# Minibinder replacements against a putative diguanylate cyclase from Thermosipho

A lone tryptophan sits in a loop at the target site on this putative diguanylate cyclase from Thermosipho, alongside several phenylalanines and an arginine. The binder is a helical protein of 70 residues. All structures and outcomes here come from computation, not measurement.

Target sequence: MEYLLNLFNGNWVDEITRLPNKDFFENIYPLLKKSNTTFYLIYLDLKFESEEQSEINFVIARIASIIKHSVRIPKDFICRSSEKGFVIILHGVNEIIAKQISSRIKESLDYLLLNYGNKNIKIETDIKIEALGGAPSE

Starting binder: SPAERIYQYIMTVLSQFLLTVIIIESIGDKEMARELLRIIERFYAKYIDKMTEETREEFRDLMERLRAVI

Here is the predicted structure of the unmutated complex.
Amino acid sequence: MEYLLNLFNGNWVDEITRLPNKDFFENIYPLLKKSNTTFYLIYLDLKFESEEQSEINFVIARIASIIKHSVRIPKDFICRSSEKGFVIILHGVNEIIAKQISSRIKESLDYLLLNYGNKNIKIETDIKIEALGGAPSE
Amino acid sequence: SPAERIYQYIMTVLSQFLLTVIIIESIGDKEMARELLRIIERFYAKYIDKMTEETREEFRDLMERLRAVI
């Protein structure tokens, strides 16, 4: 009952991307599992070499923007789930469409070369898909 | 800017509310719907002067969807 107050009482917005953060995702995840409708979660983990926080922030902000253009805002949801990771939550699609969206995102990111100062940063991604919900009980 | 930060905060919270409404509609949990409606109403009242008319309409639509569950 008071669960929803706790869900919306925190600072659950990522400062770099202005997306929902890891804490929001972790709290909404059990509700997604309980849902009678199916959600598809695309887990996206970025691979790029950097130890400099300003460079990481630049890359993460650019990637967030690209993901936003690759999905159906506002019907699709995006969280920054880790320092170099995102989760896209899809609703109202089947597995075929979810895989198509996943492939489109991967194509957009795997061909991406970002310029930061005098450096070219090459982005590679790992993608996984998970289906949640859709079952009346567990 | 402070205004841009507030705007983006409102839009992110709207996204979070929308996802939660979709879940509650799916489950049909009337008590969760009542609880979320109170939370959204309070947020809407607090931030209405910082919203565009389009954003206000989106919040009103969410509240009506929850009332339909109740």
């Amino acid at each position: 009952m008071e669960y929803l107050l706790n869900l919306f009482n925190g600072n659950w917005v990522d400062e770099i991307t202005r997306l929902p953060n890891k804490d929001f995702f972790e709290n909404i995840y059990p509700l997604l599992k309980k849902s009678n409708t199916t959600f598809y979660l695309i887990y996206l983990d970025l691979k790029f070499e950097s130890e400099e926080q300003s460079e990481i922030n630049f890359v993460i902000a650019r990637i967030a923007s690209i993901i936003k253009h690759s999905v159906r805002i506002p019907k699709d949801f995006i969280c920054r789930s880790s320092e170099k990771g995102f989760v896209i939550i899809l609703h109202g699609v089947n597995e075929i469409i979810a895989k198509q969206i996943s492939s489109r995102i991967k194509e957009s990111l795997d061909y991406l070369l970002l310029n930061y100062g005098n450096k070219n940063i090459k982005i590679e991604t790992d993608i996984k898909i998970e289906a949640l919900g859709g079952a009346p009980s567990e | 800017s402070p205004a841009e930060r507030i705007y983006q905060y409102i839009m992110t919270v709207l996204s979070q509310f929308l996802l939660t409404v979709i879940i509650i509609e799916s489950i049909g949990d009337k008590e969760m719907a009542r609880e979320l409606l109170r939370i959204i109403e309070r947020f809407y009242a607090k931030y209405i002067d910082k919203m565009t008319e389009e954003t206000r309409e989106e919040f009103r639509d969410l509240m009506e969807r929850l009332r339909a569950v109740i």

Each mutant is made from the best design so far and compared with it. Residues belong to the binder unless marked as the target's.

1. Tyr9→Glu with Gln16→Glu is predicted to bind on par with the starting design, which stays. Glu9 trades packing on target Val13 for a salt bridge with target Arg18. Position 16 loses its hydrogen bond to the target's Trp12 backbone, and Thr12 loses one to the target's Arg18 backbone, so gains and losses may cancel.

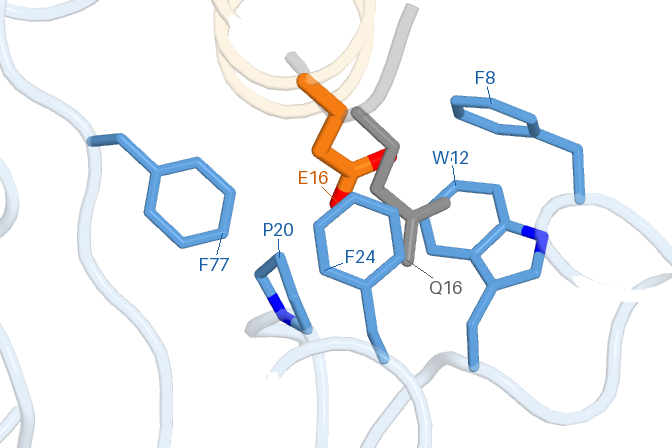
Gln16→Glu, with the old side chain gray, the new one orange, and target Phe8, Trp12, Pro20, Phe24 and Phe77 blue. Dashes in these pictures mark polar contacts in a single prediction; the description keeps to bonds found in a majority of the models.

2. For Gln16→Glu alone, the predicted interface is better, and the replacement is kept. Glu16 still rests against target Phe8, Pro20 and Phe24 without the backbone hydrogen bond, while Leu19 gains target Phe24. That extra nonpolar packing may explain the benefit, which Tyr9→Glu apparently offsets in mutant 1.

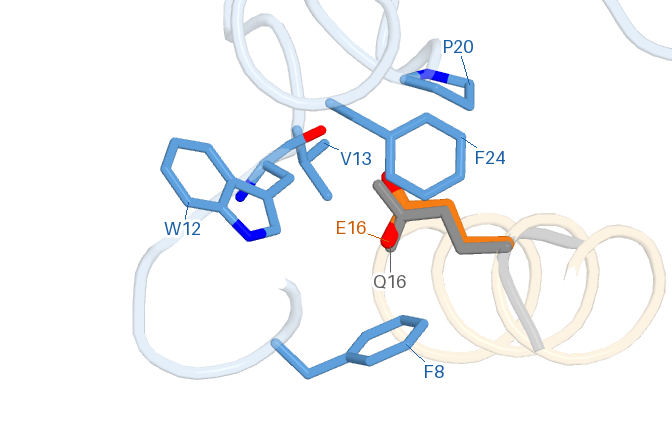
Gln16→Glu beside target Phe8, Trp12, Pro20 and Phe24.

3. The model suggests that Arg5→Lys with Met32→Phe raises affinity, and both carry forward. Lys5 remains near the like charge of target Arg18. Phe32 keeps methionine's contacts with target Leu4 and Leu31 and adds target Tyr3. An aromatic ring plausibly suits this nonpolar patch, though the mutant does not separate the two replacements.

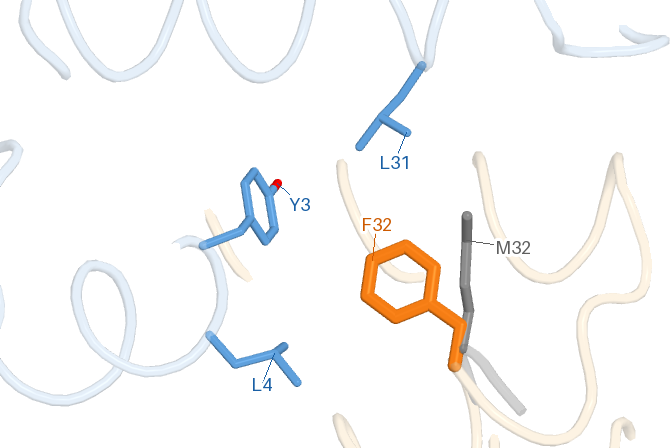
Met32→Phe beside target Tyr3, Leu4 and Leu31.

4. Together, Tyr9→His, Leu19→Met and Phe43→Met are harmful to predicted binding and are dropped. His9 loses tyrosine's contact with target Val13 and its hydrogen bond to the target's Asn9 backbone. Met19 adds target Leu32 and Ile89, and Met43 stays on target Phe8. The cost could lie at position 9 or in methionine's flexibility.

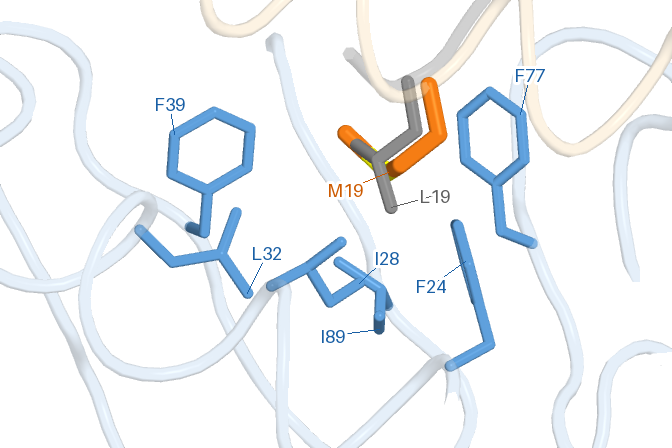
Leu19→Met among target Phe24, Ile28, Leu32, Phe39, Phe77 and Ile89.

5. The Arg42→Ile mutant performs on par with the best design so far in the model and is not kept. Both side chains lie against target Phe8, suggesting that this contact needs no charge.

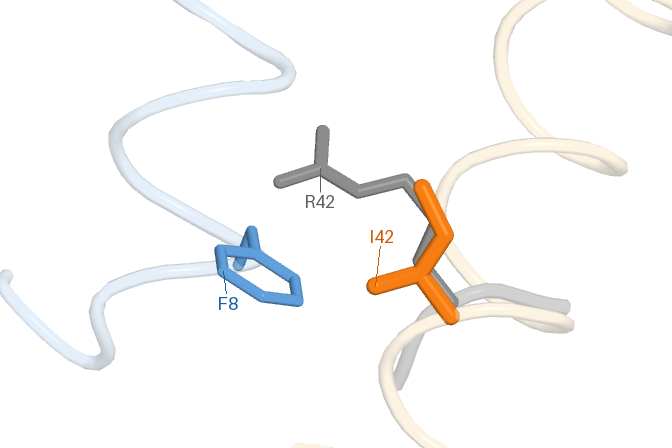
Arg42→Ile beside target Phe8.

6. If Arg42→Lys is tested, it should come out level with the best design so far, so arginine stays. Lysine also meets target Phe8, probably through the hydrocarbon stem that both residues have.

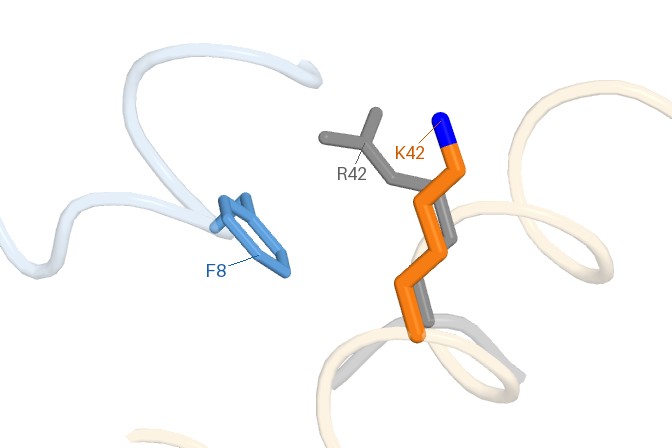
Arg42→Lys beside target Phe8.

7. Met11→Arg, Ile39→Val and Arg42→Lys give what is predicted to be a better binder, and all are kept. Arg11 grazes target Pro74, whereas methionine has no consistent contact. Val39 retains target Leu4 and Phe8, and Lys42 also stays on the latter. These nearly unchanged contacts do not explain the gain.

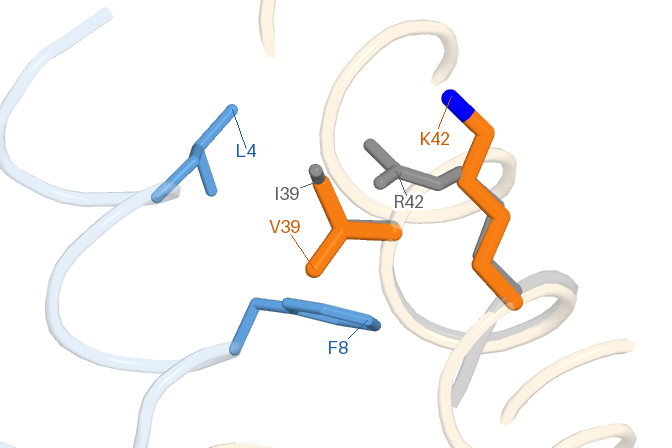
Ile39→Val and Arg42→Lys beside target Leu4 and Phe8.

8. With Ser26→Leu, the predicted interface is far worse, and serine stays. Ser26 hydrogen-bonds to the target loop of Ser35, Asn36 and Thr37, while the mutant cannot be placed reliably on the target. Leucine's side chain cannot form such bonds and may crowd the loop.

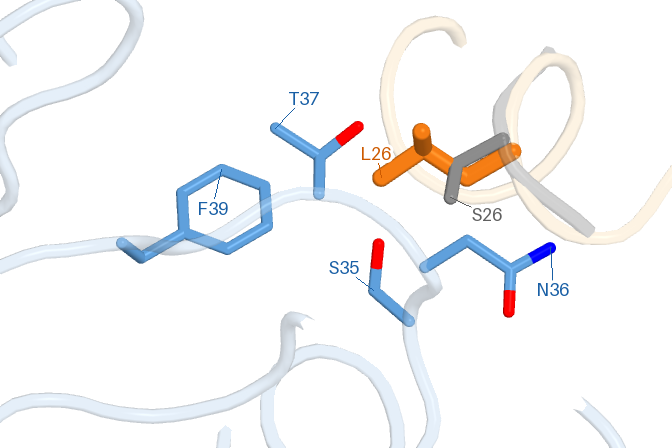
Ser26→Leu laid onto the earlier design's pose, with target Ser35, Asn36, Thr37 and Phe39.

9. The model suggests that Ser26→Asn leaves affinity where it is, so it is not adopted. Asn26 loses the bond to target Ser35 but keeps a backbone hydrogen bond to target Asn36 and bonds to target Thr37. A compact polar residue seems sufficient here.

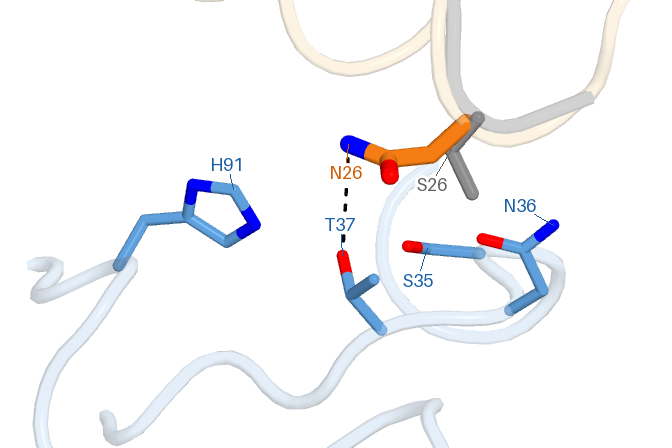
Ser26→Asn beside target Ser35, Asn36, Thr37 and His91.

10. Combining Leu18→Ile, Leu19→Phe and Ser26→Asn is very harmful to predicted binding, and none is kept. The binder shifts: Ile18 leaves target Pro74 and Phe77, Phe19 loses target Ile28 and Phe39, and Asn26 makes no hydrogen bonds to the loop. Since Asn26 is tolerated alone, the altered shapes at 18 and 19 are the likelier cause.

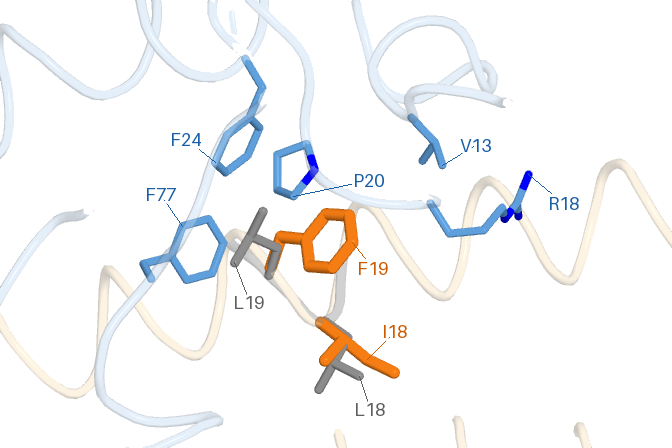
Leu19→Phe and Leu18→Ile near target Pro20, Phe24 and Phe77, with the old binder laid onto the new pose.

11. The mutant with Ser15→Val, Phe17→Ile and Thr20→Ile performs worse in the model and is set aside. Val15 sits more firmly on target Phe77, and Ile17 keeps target Leu7. Ile20 meets target Ile28 but gives up threonine's hydrogen bond to target Tyr3, which also parts from Phe32. Losing that tyrosine may outweigh the new packing.

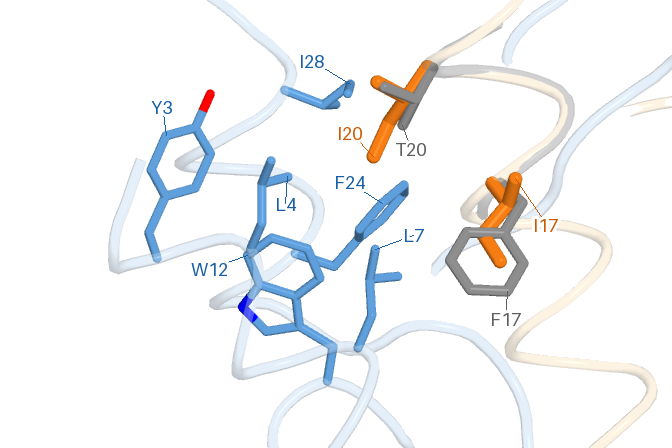
Thr20→Ile and Phe17→Ile near target Tyr3, Leu7 and Ile28.

12. If Ile27→Thr is tested, it should finish level with the best design so far, which stays. Isoleucine only brushes target Leu31, Lys34 and Ser35, and threonine is equally loose against target Lys34, Ser35 and Asn36. This edge position probably contributes little.

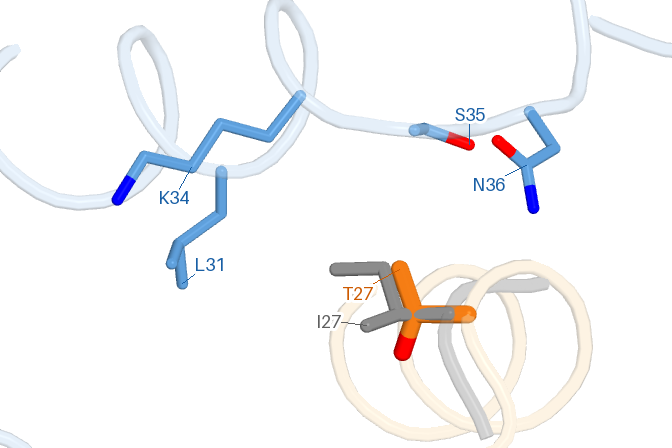
Ile27→Thr beside target Leu31, Lys34, Ser35 and Asn36.

13. Lys5→Arg is expected to bind on par with the best design so far, and lysine stays. Arginine regains packing on target Arg18 but still brings like charges together. This reversal points to Phe32 as the source of the gain in mutant 3.

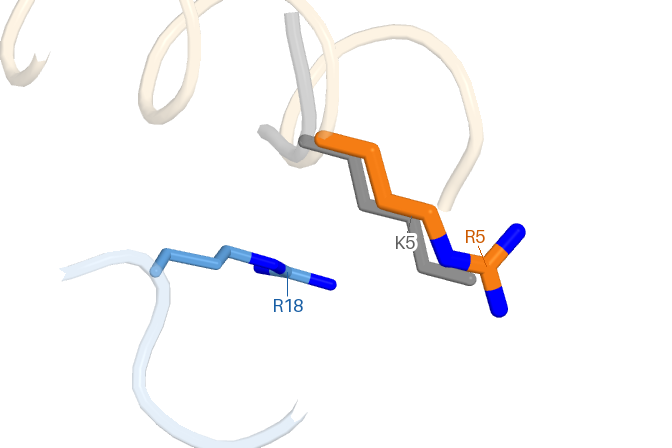
Lys5→Arg beside target Arg18.

14. For Leu19→Glu with Val39→Ala, the predicted interface is far worse, and both are discarded. No dependable pose emerges. Leu19 normally nestles among target Phe24, Ile28, Phe39 and Phe77, where burying a carboxylate would probably be costly. Alanine may also fall short of valine's partners, target Leu4 and Phe8.

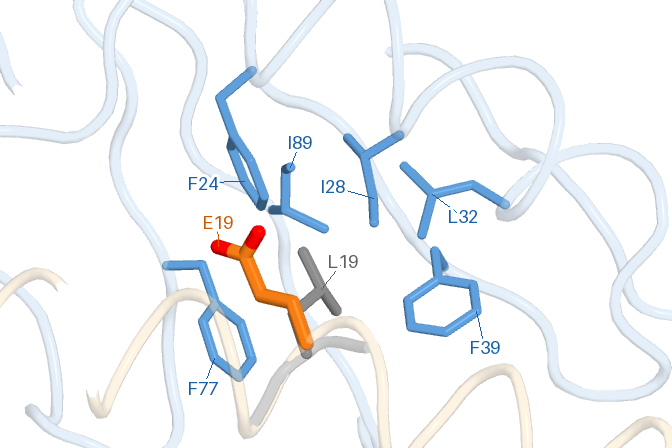
Leu19→Glu laid onto the earlier design's pose, among target Phe24, Ile28, Phe39 and Phe77.

15. The model suggests that Thr12→Asp with Ser15→His lowers affinity, so neither is kept. Asp12 forms a salt bridge with target Arg18 but loses threonine's hydrogen bond to that residue's backbone and its packing on target Leu19 and Pro20. His15 leans on target Pro20 and Phe77, while Tyr9 leaves target Gly10 and Val13. Close fit along this loop may matter more than charge pairing.

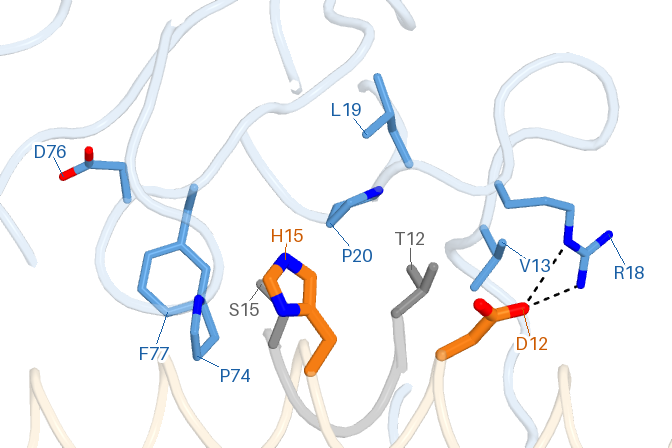
Thr12→Asp and Ser15→His near target Val13, Arg18, Pro20 and Phe77.

16. Together, Glu16→Gln, Phe32→Met and Lys42→Arg do great harm to predicted binding and are not adopted. Gln16 recovers its bond to the target's Trp12 backbone but loses target Leu7. Met32 loses target Tyr3 and Leu4, and both Arg42 and Phe43 come away from target Phe8. A looser hold on the target's N-terminal helix is a plausible cause.

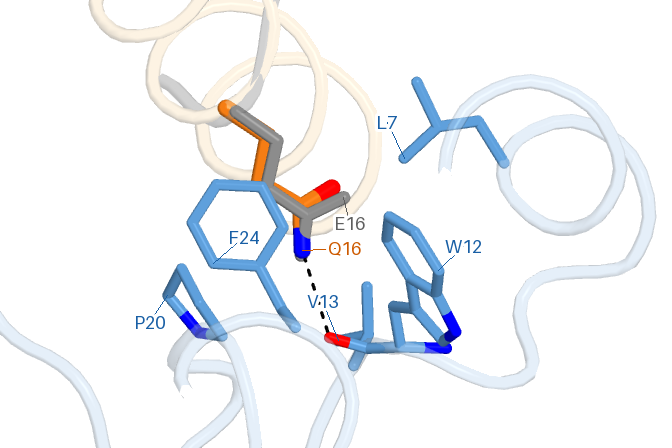
Glu16→Gln beside target Leu7, Trp12, Pro20 and Phe24.

17. The mutant with Leu19→Tyr, Ser26→Gly and Phe32→Thr performs far worse in the model and is dropped. Its placement is too uncertain to read contacts from. Tyrosine may not fit leucine's pocket, glycine removes a hydroxyl at the polar loop, and threonine lacks the ring that meets target Tyr3. Any of these could contribute.

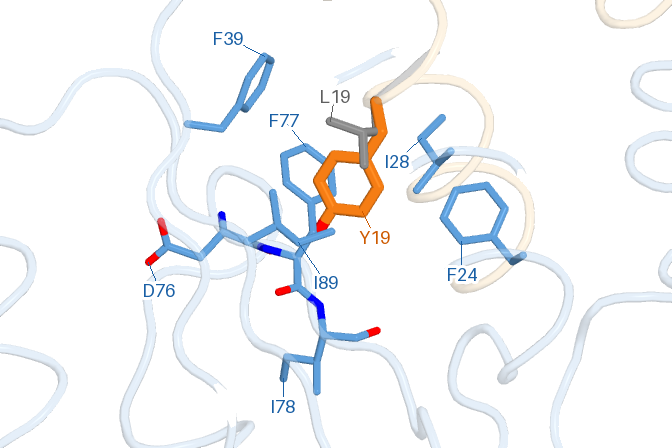
Leu19→Tyr laid onto the earlier design's pose, among target Phe24, Ile28, Phe39 and Phe77.

18. If Ser26→Tyr, Leu36→Met and Glu58→Tyr are tested together, they should come out far behind the best design so far, which stays. Tyr26 exchanges the loop hydrogen bonds for packing on target Thr37 and Phe39, and Leu19 loses that phenylalanine. Met36 adds target Leu7, and Tyr58 settles on target Pro74. Bulk at 26 is the likeliest problem, as in mutant 8.

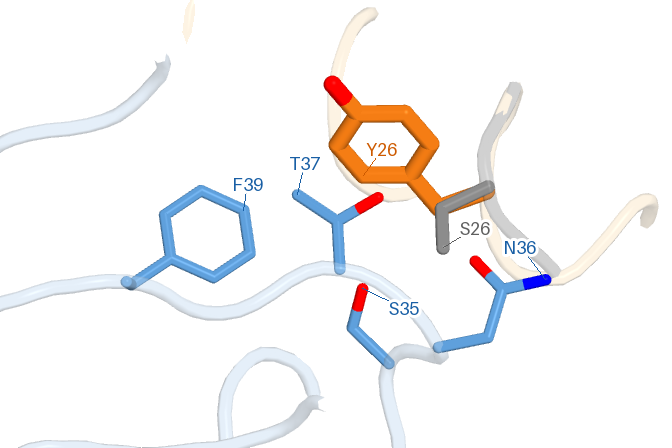
Ser26→Tyr beside target Ser35, Asn36, Thr37 and Phe39.

19. Leu19→Tyr alone is predicted to make a far poorer binder, and leucine stays. Like phenylalanine in mutant 10, tyrosine keeps target Phe24 and Phe77 but trades target Ile28 and Phe39 for target Pro20. An aromatic ring appears too large to sit where leucine does.

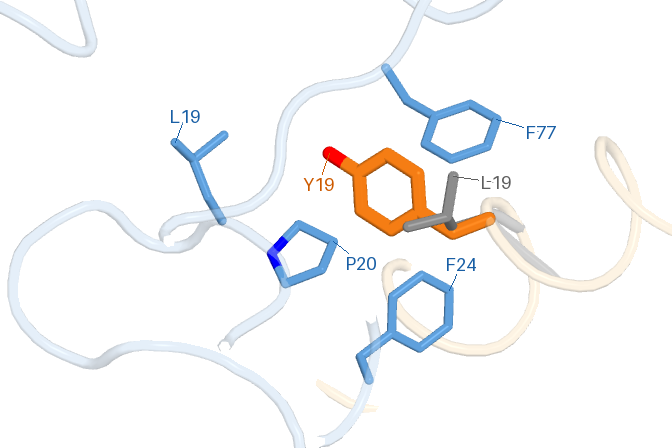
Leu19→Tyr near target Pro20, Phe24 and Phe77, with the old binder laid onto the new pose.

The best design overall is mutant 7, carrying Arg5→Lys, Met11→Arg, Gln16→Glu, Met32→Phe, Ile39→Val and Arg42→Lys. It is predicted to bind far better than the start, and its interface is modelled with confidence.

Final binder: SPAEKIYQYIRTVLSEFLLTVIIIESIGDKEFARELLRVIEKFYAKYIDKMTEETREEFRDLMERLRAVI

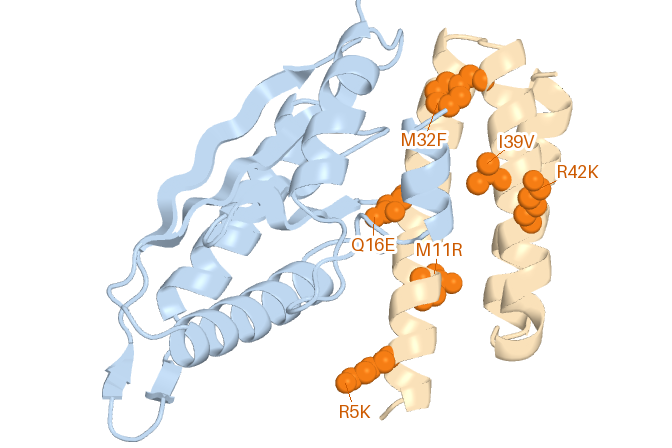
The final complex, with the target pale blue, the binder pale orange and side chains that differ from the start as orange spheres.

The predictions favor a first helix that places Leu19 among target Phe24, Ile28, Phe39 and Phe77, flanked by nonpolar Leu18, Ile22 and Ile23. Compact hydrogen-bonding residues surround this core: Thr12 at the target's Arg18 backbone, Thr20 at target Tyr3, and serine or asparagine at 26 against the target's Ser35–Thr37 loop. Glutamate is preferred to glutamine at 16. On the second helix, Phe32 appears to suit target Tyr3, Leu4 and Leu31, while Val39 and Phe43 cover target Phe8. Positions 5, 27 and 42 tolerate the single replacements tried.

The predictions argue most clearly against an aromatic ring at 19 and a bulky nonpolar residue at 26. With evidence only from combined replacements, they also disfavor a charge at 19 and giving up either threonine's hydrogen bond, and they show no net gain from pairing an acid at 9 or 12 with target Arg18.